A glycine set between an aspartate and a glutamate marks the site, in an acidic loop flanked by helix and strand. The target is a protein from Okeania that contains a plant O-methyltransferase dimerisation domain, and the binder is a 119-residue nanobody.

Target sequence: MPSPTTLLEAIRGYRISQCIYIAAKLGIADLLKDGEQHSDALASATNTNKDAIYRLLRALASVGIFAETQPHYFQLTPLAAYLQSDVPNCSIKLIQSVT

Starting nanobody: QVQLVESGGGLVQAGGSLRLSCTASGRTSSISAMAWFRQAPGKEREFLATVRWRSGKAYYMDSVKGRFTISRDKGKNTVYLQMDSLKPEDTAVYYCTANMRGYRSGTYWGQGTQVTVSS

Structure prediction before any mutation:
């Protein structure tokens, strides 16, 4: 059997992939293209629960996809460029097609 | 740098309406969005609404959707908050913010304007 550490890493990887998928489906990188935004503004723009969107953004910030510049304010990182709709979007289309 | 001056606050009876204005001056060409927040006594600051500066597209929290309308006038560098069907629970200091792109990116805040809704 895999070690407890290897199992936890696999579970974390799956959860992060789900968060990436959700962020791509919601278009969060496109909403952030012009600068940082408050997570409540992102929740409103995506018609989602504000606490859920904040947890999603925090999870993706923990792995460097977004950056939390101050409490509840998030901006793009270079890694998030692969989630923008106006970039060659193989990654976005692949993520969206898995739904 | 950008400076934000709010106006239009005051006392209004429940069910009434009030229009807030916030005018940006200084380095306004970098504004990407403007927004309104409020803070009632003893509560955390609450996001209300934002408007994207170029497109004019607006987004609202559910608590104010349908009662509050955010709009902007790019020529005057001004954002507005039209508040209708006001309730005593809307009593707060209302703050304007501007989100900036480029060299001095980040969020800038006004000093706030008091809105008091009497029953």
């Amino acid at each position: 059997m895999p070690s407890p550490t290897t199992l936890l890493e696999a579970i974390r990887g799956y959860r992060i992939s789900q968060c990436i998928y959700i962020a791509a489906k919601l278009g969060i990188a496109d909403l952030l293209k012009d600068g940082e935004q408050h997570s409540d503004a992102l929740a409103s723009a995506t018609n989602t629960n504000k606490d859920a969107i904040y947890r999603l953004l925090r999870a993706l910030a923990s792995v460097g996809i977004f950056a939390e510049t101050q409490p509840h304010y998030f901006q793009l990182t270079p890694l998030a460029a692969y989630l923008q709709s106006d970039v060659p979007n193989c990654s976005i289309k692949l993520i969206q097609s898995v739904t | 740098q950008v400076q934000l001056v709010e106006s239009g606050g005051g006392l209004v009876q429940a069910g009434g309406s009030l229009r807030l204005s916030c005018t940006a001056s200084g380095r306004t060409s970098s504004i990407s969005a403007m927004a309104w927040f409020r803070q009632a006594p003893g509560k955390e600051r609450e996001f209300l609404a934002t408007v994207r500066w170029r497109s004019g597209k607006a987004y609202y929290m559910d608590s104010v959707k349908g009662r509050f309308t955010i709009s902007r006038d790019k020529g005057k560098n001004t954002v507005y908050l039209q508040m209708d069907s006001l309730k005593p629970e809307d009593t707060a200091v209302y703050y304007c913010t501007a989100n900036m792109r480029g060299y001095r990116s980040g969020t800038y805040w006004g000093q706030g304007t008091q809105v008091t809704v009497s029953s």

Every structure and every effect on binding here comes from computation, not experiment. Residues are numbered sequentially along each chain, without an antibody numbering scheme. All swaps are in the binder, and each candidate is built on the best design so far. At first that is the starting nanobody, which the model cannot place on the target with confidence.

The first candidate carries N99P in CDR3, and its predicted effect is to reduce target engagement relative to the start. Proline restricts the backbone and removes an amide hydrogen, which may not suit this loop. Neither version has a reliable pose, so contacts cannot confirm that.

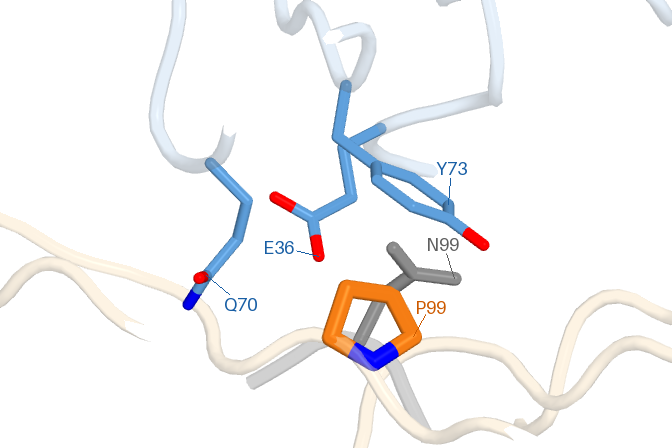
N99P near target E36, Q70 and Y73, with the old binder laid onto the new pose, the old side chain gray, the new one orange and target residues blue. Each close-up shows one of several predicted models, with close polar atoms joined by dashes; the discussion ignores those that don't recur across predictions.

If the binder is given A33Y in CDR1, it is predicted to bind worse. A methyl group becomes a large aromatic side chain that may be hard to accommodate, but the placement is uncertain both before and after.

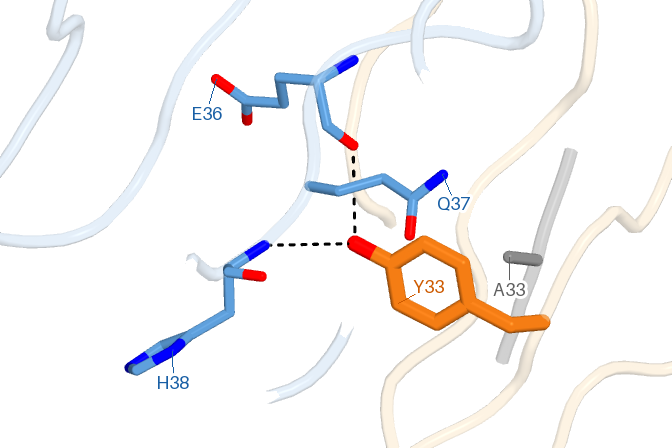
A33Y with target E36, Q37 and H38.

Swapped into CDR2, R52G is predicted to impair binding. It removes a long, positive side chain that could complement an acidic surface, although the model offers no dependable contacts to test that idea.

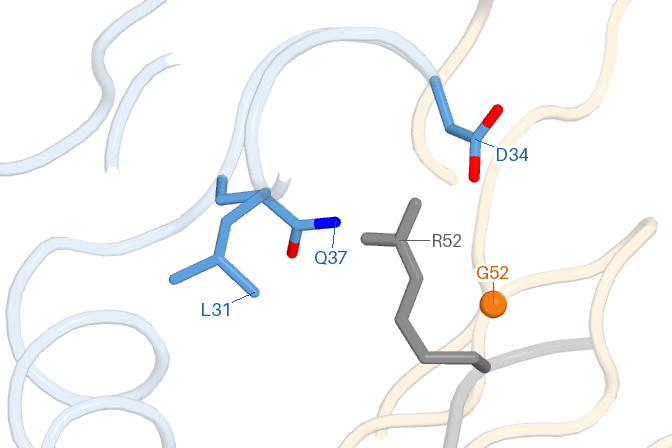
R52G with target L31, D34 and Q37.

Compared with the start, a candidate carrying S32R in CDR1 and R52E in CDR2 shows a loss of predicted affinity. One position gains a positive charge while the other turns negative. The pose stays unresolved and the effects cannot be separated, though both candidates that give up binder R52 fall behind.

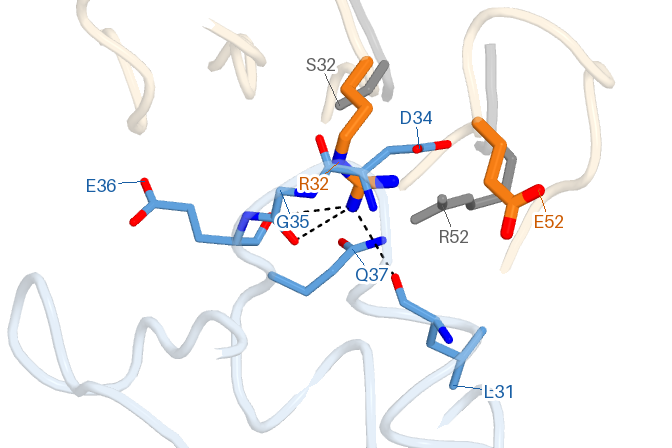
S32R and R52E with target L31 and the loop from D34 to Q37.

Y59V in CDR2 and R101N in CDR3, evaluated together, hurt modelled binding. The pair trades an aromatic ring and a positive charge for shorter side chains. With no trustworthy pose, either could be responsible.

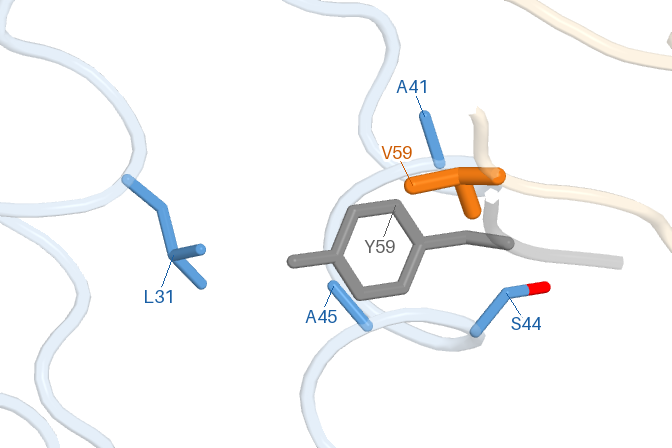
Y59V with target L31, A41, S44 and A45.

The expected effect of T50I in CDR2 is weaker engagement. Isoleucine keeps threonine's branched shape but is larger and lacks its hydroxyl. The binder still has no settled position, so the cause is unclear, and the start remains the best design so far.

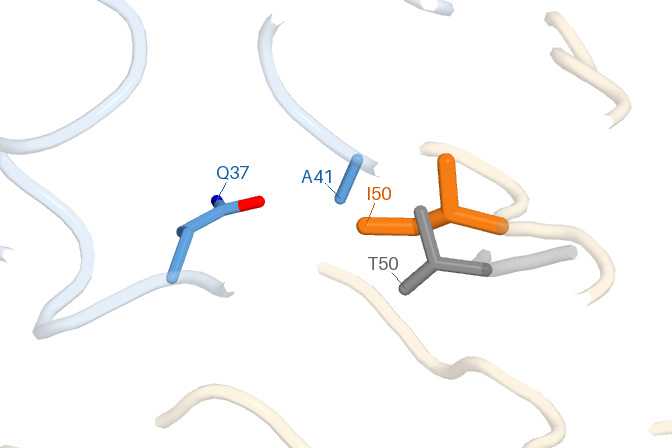
T50I with target Q37 and A41.

Given A33S in CDR1 and R104N in CDR3, the binder is predicted to bind better. A credible pose now appears, in which binder S33 hydrogen-bonds to target Q37, a natural pairing of a small hydroxyl with an amide. Binder N104 makes no consistent contact here, but it could influence the loop's shape, so this comparison credits neither swap alone. Both are carried forward.

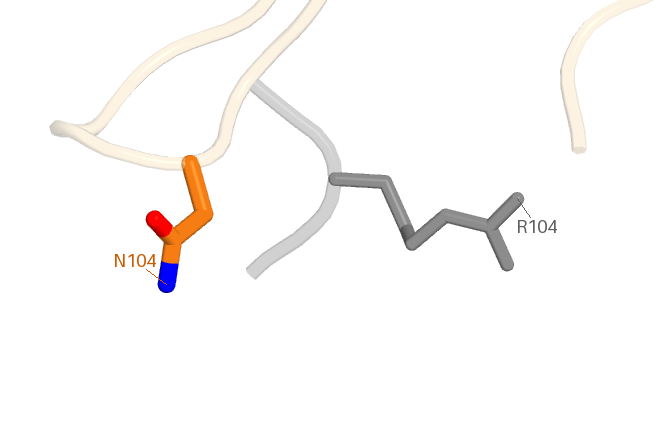
R104N, with the old binder laid onto the new pose and no target residue close enough to draw.

Introduced into CDR3 of that design, R101K boosts predicted binding. The arginine forms a salt bridge with target D34, whereas the lysine only grazes it, so the contacts do not explain the gain. A salt bridge at an exposed surface competes with water and is not always worth preserving. K101 joins the best design so far.

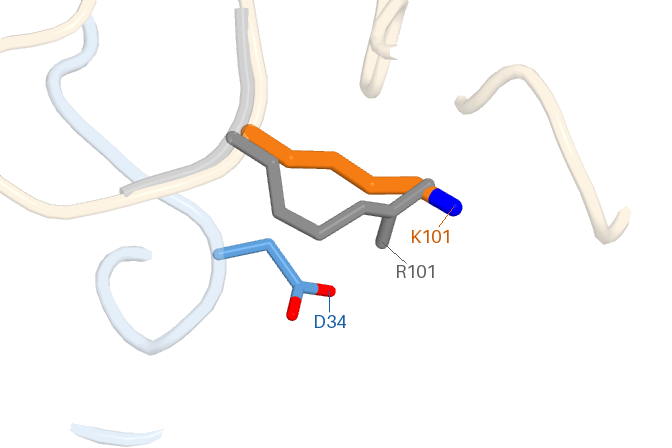
R101K with target D34.

Next to the best design so far, the binder carrying Y59P in CDR2 shows a large loss of predicted affinity. The tyrosine rests against S44 and A45 on a target helix, where small side chains leave room for a broad ring. With proline, the pose is no longer reliable. Lost packing and a distorted backbone are both plausible causes.

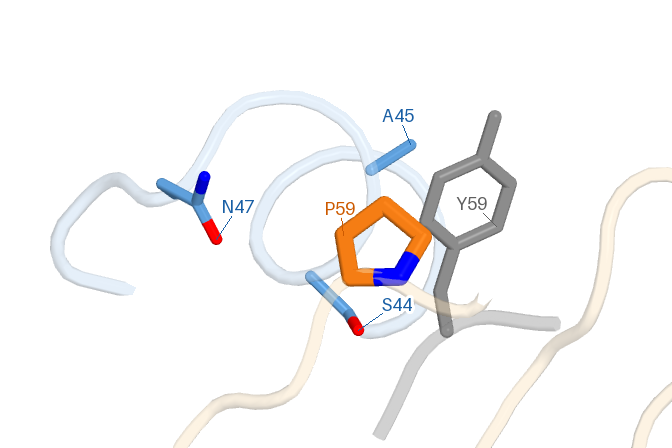
Y59P with target S44, A45 and N47.

When Y103D in CDR3 is evaluated, it hurts modelled binding badly. The tyrosine only brushes target Q75, yet the aspartate version cannot be placed with confidence. So light a contact hardly accounts for the result. The ring may support the loop, or a negative charge may be unwelcome near an acidic site.

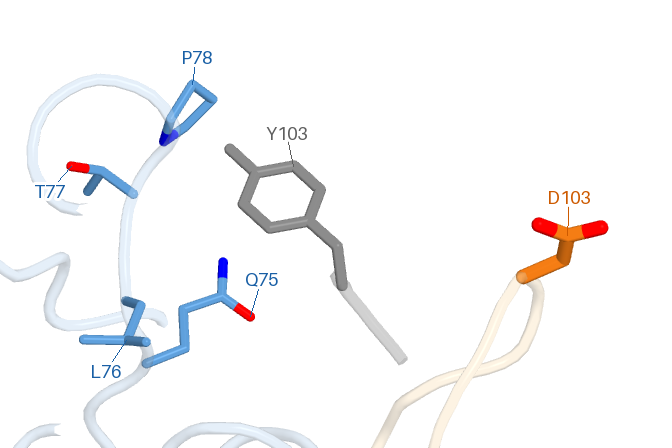
Y103D with target Q75, L76, T77 and P78, the variant laid onto the earlier design's pose.

The predicted effect of T107Y in CDR3 is a steep drop in engagement. The threonine hydrogen-bonds to target E36 through both backbone and side chain, and lies against target Y73. Tyrosine also has a hydroxyl, but holds it much farther out on a bulky ring. It probably cannot reproduce this close fit, and the pose becomes uncertain.

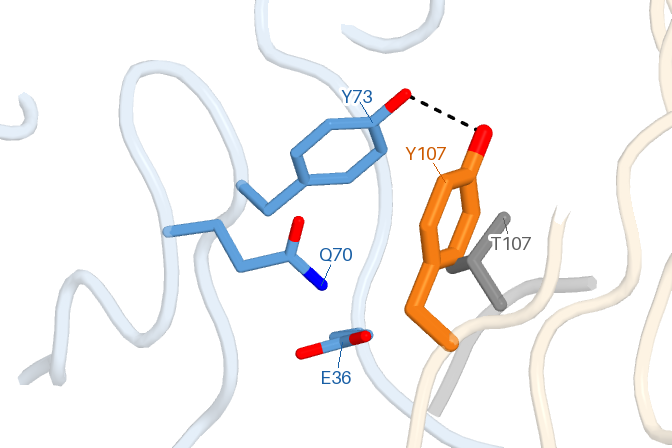
T107Y with target E36, Q70 and Y73.

If CDR3 receives both M100L and G102L, the binder is expected to bind far worse. Beforehand, M100 lightly touches target D34 and G35, and G102 has no lasting contact. Afterward there is no dependable pose. Branched leucines could crowd the target loop, or CDR3 could need glycine's flexibility, but the two swaps cannot be told apart.

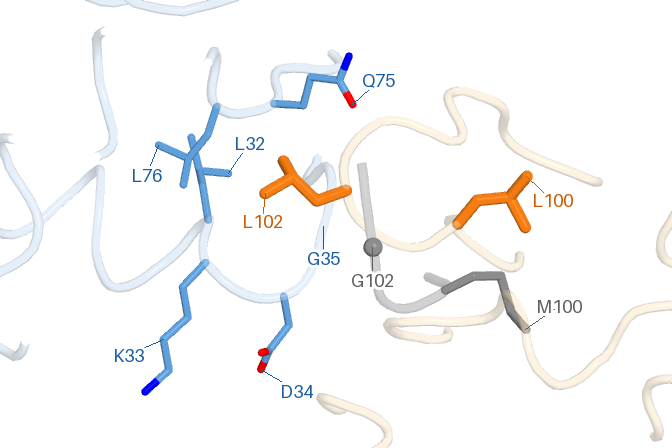
M100L and G102L with the target stretch from L32 to G35, plus Q75 and L76.

Swapped into the best design so far, S33A in CDR1 is expected to impair binding. This reversal isolates the serine: without its hydroxyl, the hydrogen bond to target Q37 dwindles to a faint touch. That bond therefore seems to contribute. The pose survives, however, which suggests that the retained CDR3 swaps also help support it.

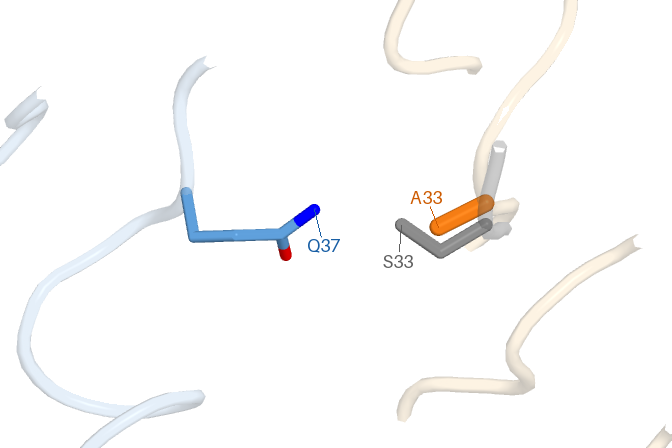
S33A with target Q37.

In comparison with the serine version, a candidate carrying S33P shows a severe loss of predicted affinity. Proline cannot donate the hydrogen bond to target Q37 either, and this time the placement becomes unreliable too. Since alanine costs less, proline's constraint on the backbone probably adds a penalty of its own.

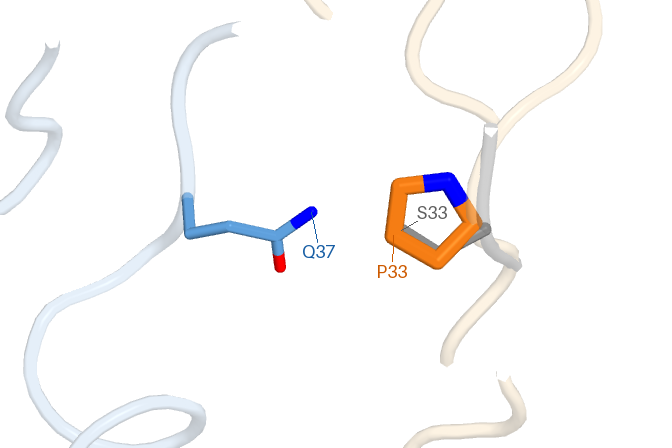
S33P with target Q37, the variant laid onto the earlier design's pose.

On evaluation, S105G in CDR3 helps modelled binding greatly. Neither serine nor glycine keeps a steady contact with the target, but new packing appears elsewhere: binder T50 meets target A41, and binder Y103 meets target T77. Glycine can adopt backbone angles that are difficult for other residues, so it may let CDR3 relax and the whole binder sit closer. G105 is carried forward.

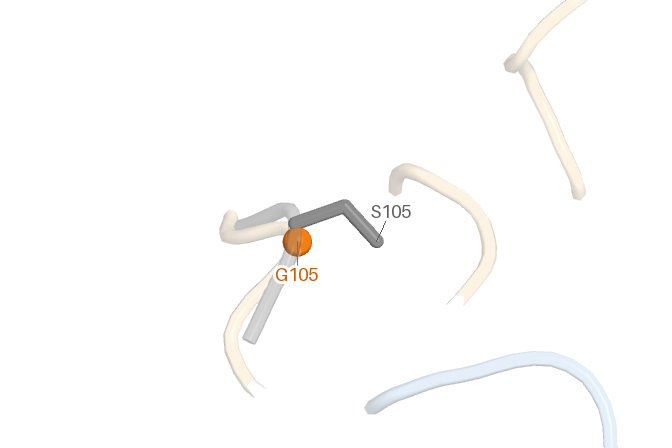
S105G, with no target residue close enough to draw.

The predicted effect of S32K in CDR1 with G106R in CDR3 is sharply reduced engagement. Binder S32 sits against target D34, and binder G106 just reaches target E36. Positive charges might seem ideal beside these acids, yet the model can no longer settle on a pose. Long side chains may not fit here, though the pair does not reveal which swap is at fault.

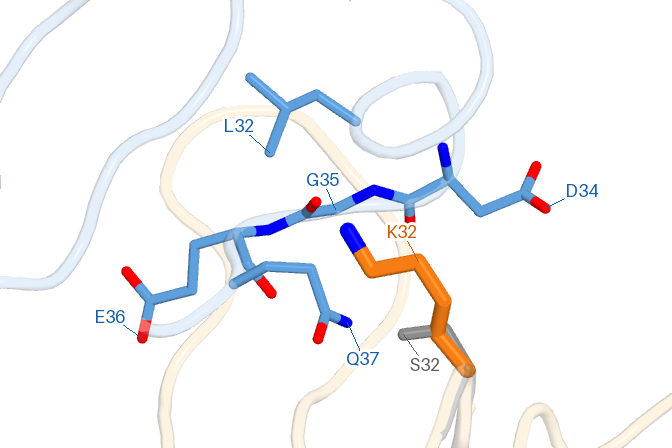
S32K with target L32 and the loop from D34 to Q37, the variant laid onto the earlier design's pose.

The best design overall carries A33S, R101K, R104N and S105G. It is predicted to bind far better than the start, and its interface is modelled with confidence.

Final nanobody: QVQLVESGGGLVQAGGSLRLSCTASGRTSSISSMAWFRQAPGKEREFLATVRWRSGKAYYMDSVKGRFTISRDKGKNTVYLQMDSLKPEDTAVYYCTANMKGYNGGTYWGQGTQVTVSS

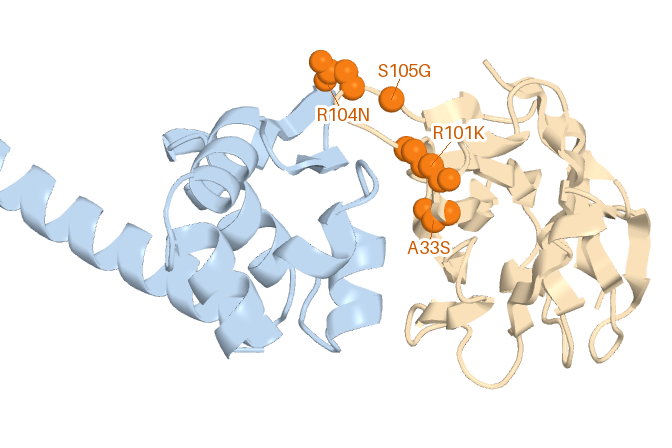
The final complex, with the target pale blue, the binder pale orange and side chains that differ from the start as orange spheres.

Along the target's acidic loop, the predictions favor small residues and well-placed hydrogen bonds. Binder S33 offers a hydroxyl to target Q37, and binder T107 bonds to target E36 while packing against target Y73. Target D34 lies against binder S32 and shares a backbone-to-backbone hydrogen bond with binder G102. Nearby, binder R52 bonds to the backbone of target L31.

Around that loop, the predictions favor keeping aromatic rings on the target's surface. Binder Y59 covers target S44 and A45, while binder Y103 covers target Q75, T77 and P78, and binder N104 adds hydrogen bonding to Q75. Binder T50 packs on target A41. The framework also takes part, although no swap tests it: F37 meets target H38, F47 meets target D40 and A41, and M61 meets target D40.

Within CDR3, the predictions prefer lysine to arginine at 101 and glycine to serine at 105, though neither makes much direct contact. They disfavor proline at binder positions 33, 59 and 99, aspartate at 103, isoleucine at 50, the loss of R52, and a bulky ring at 33 or 107. The paired swaps also caution against enlarging the small residues beside the acidic loop, even with a complementary charge.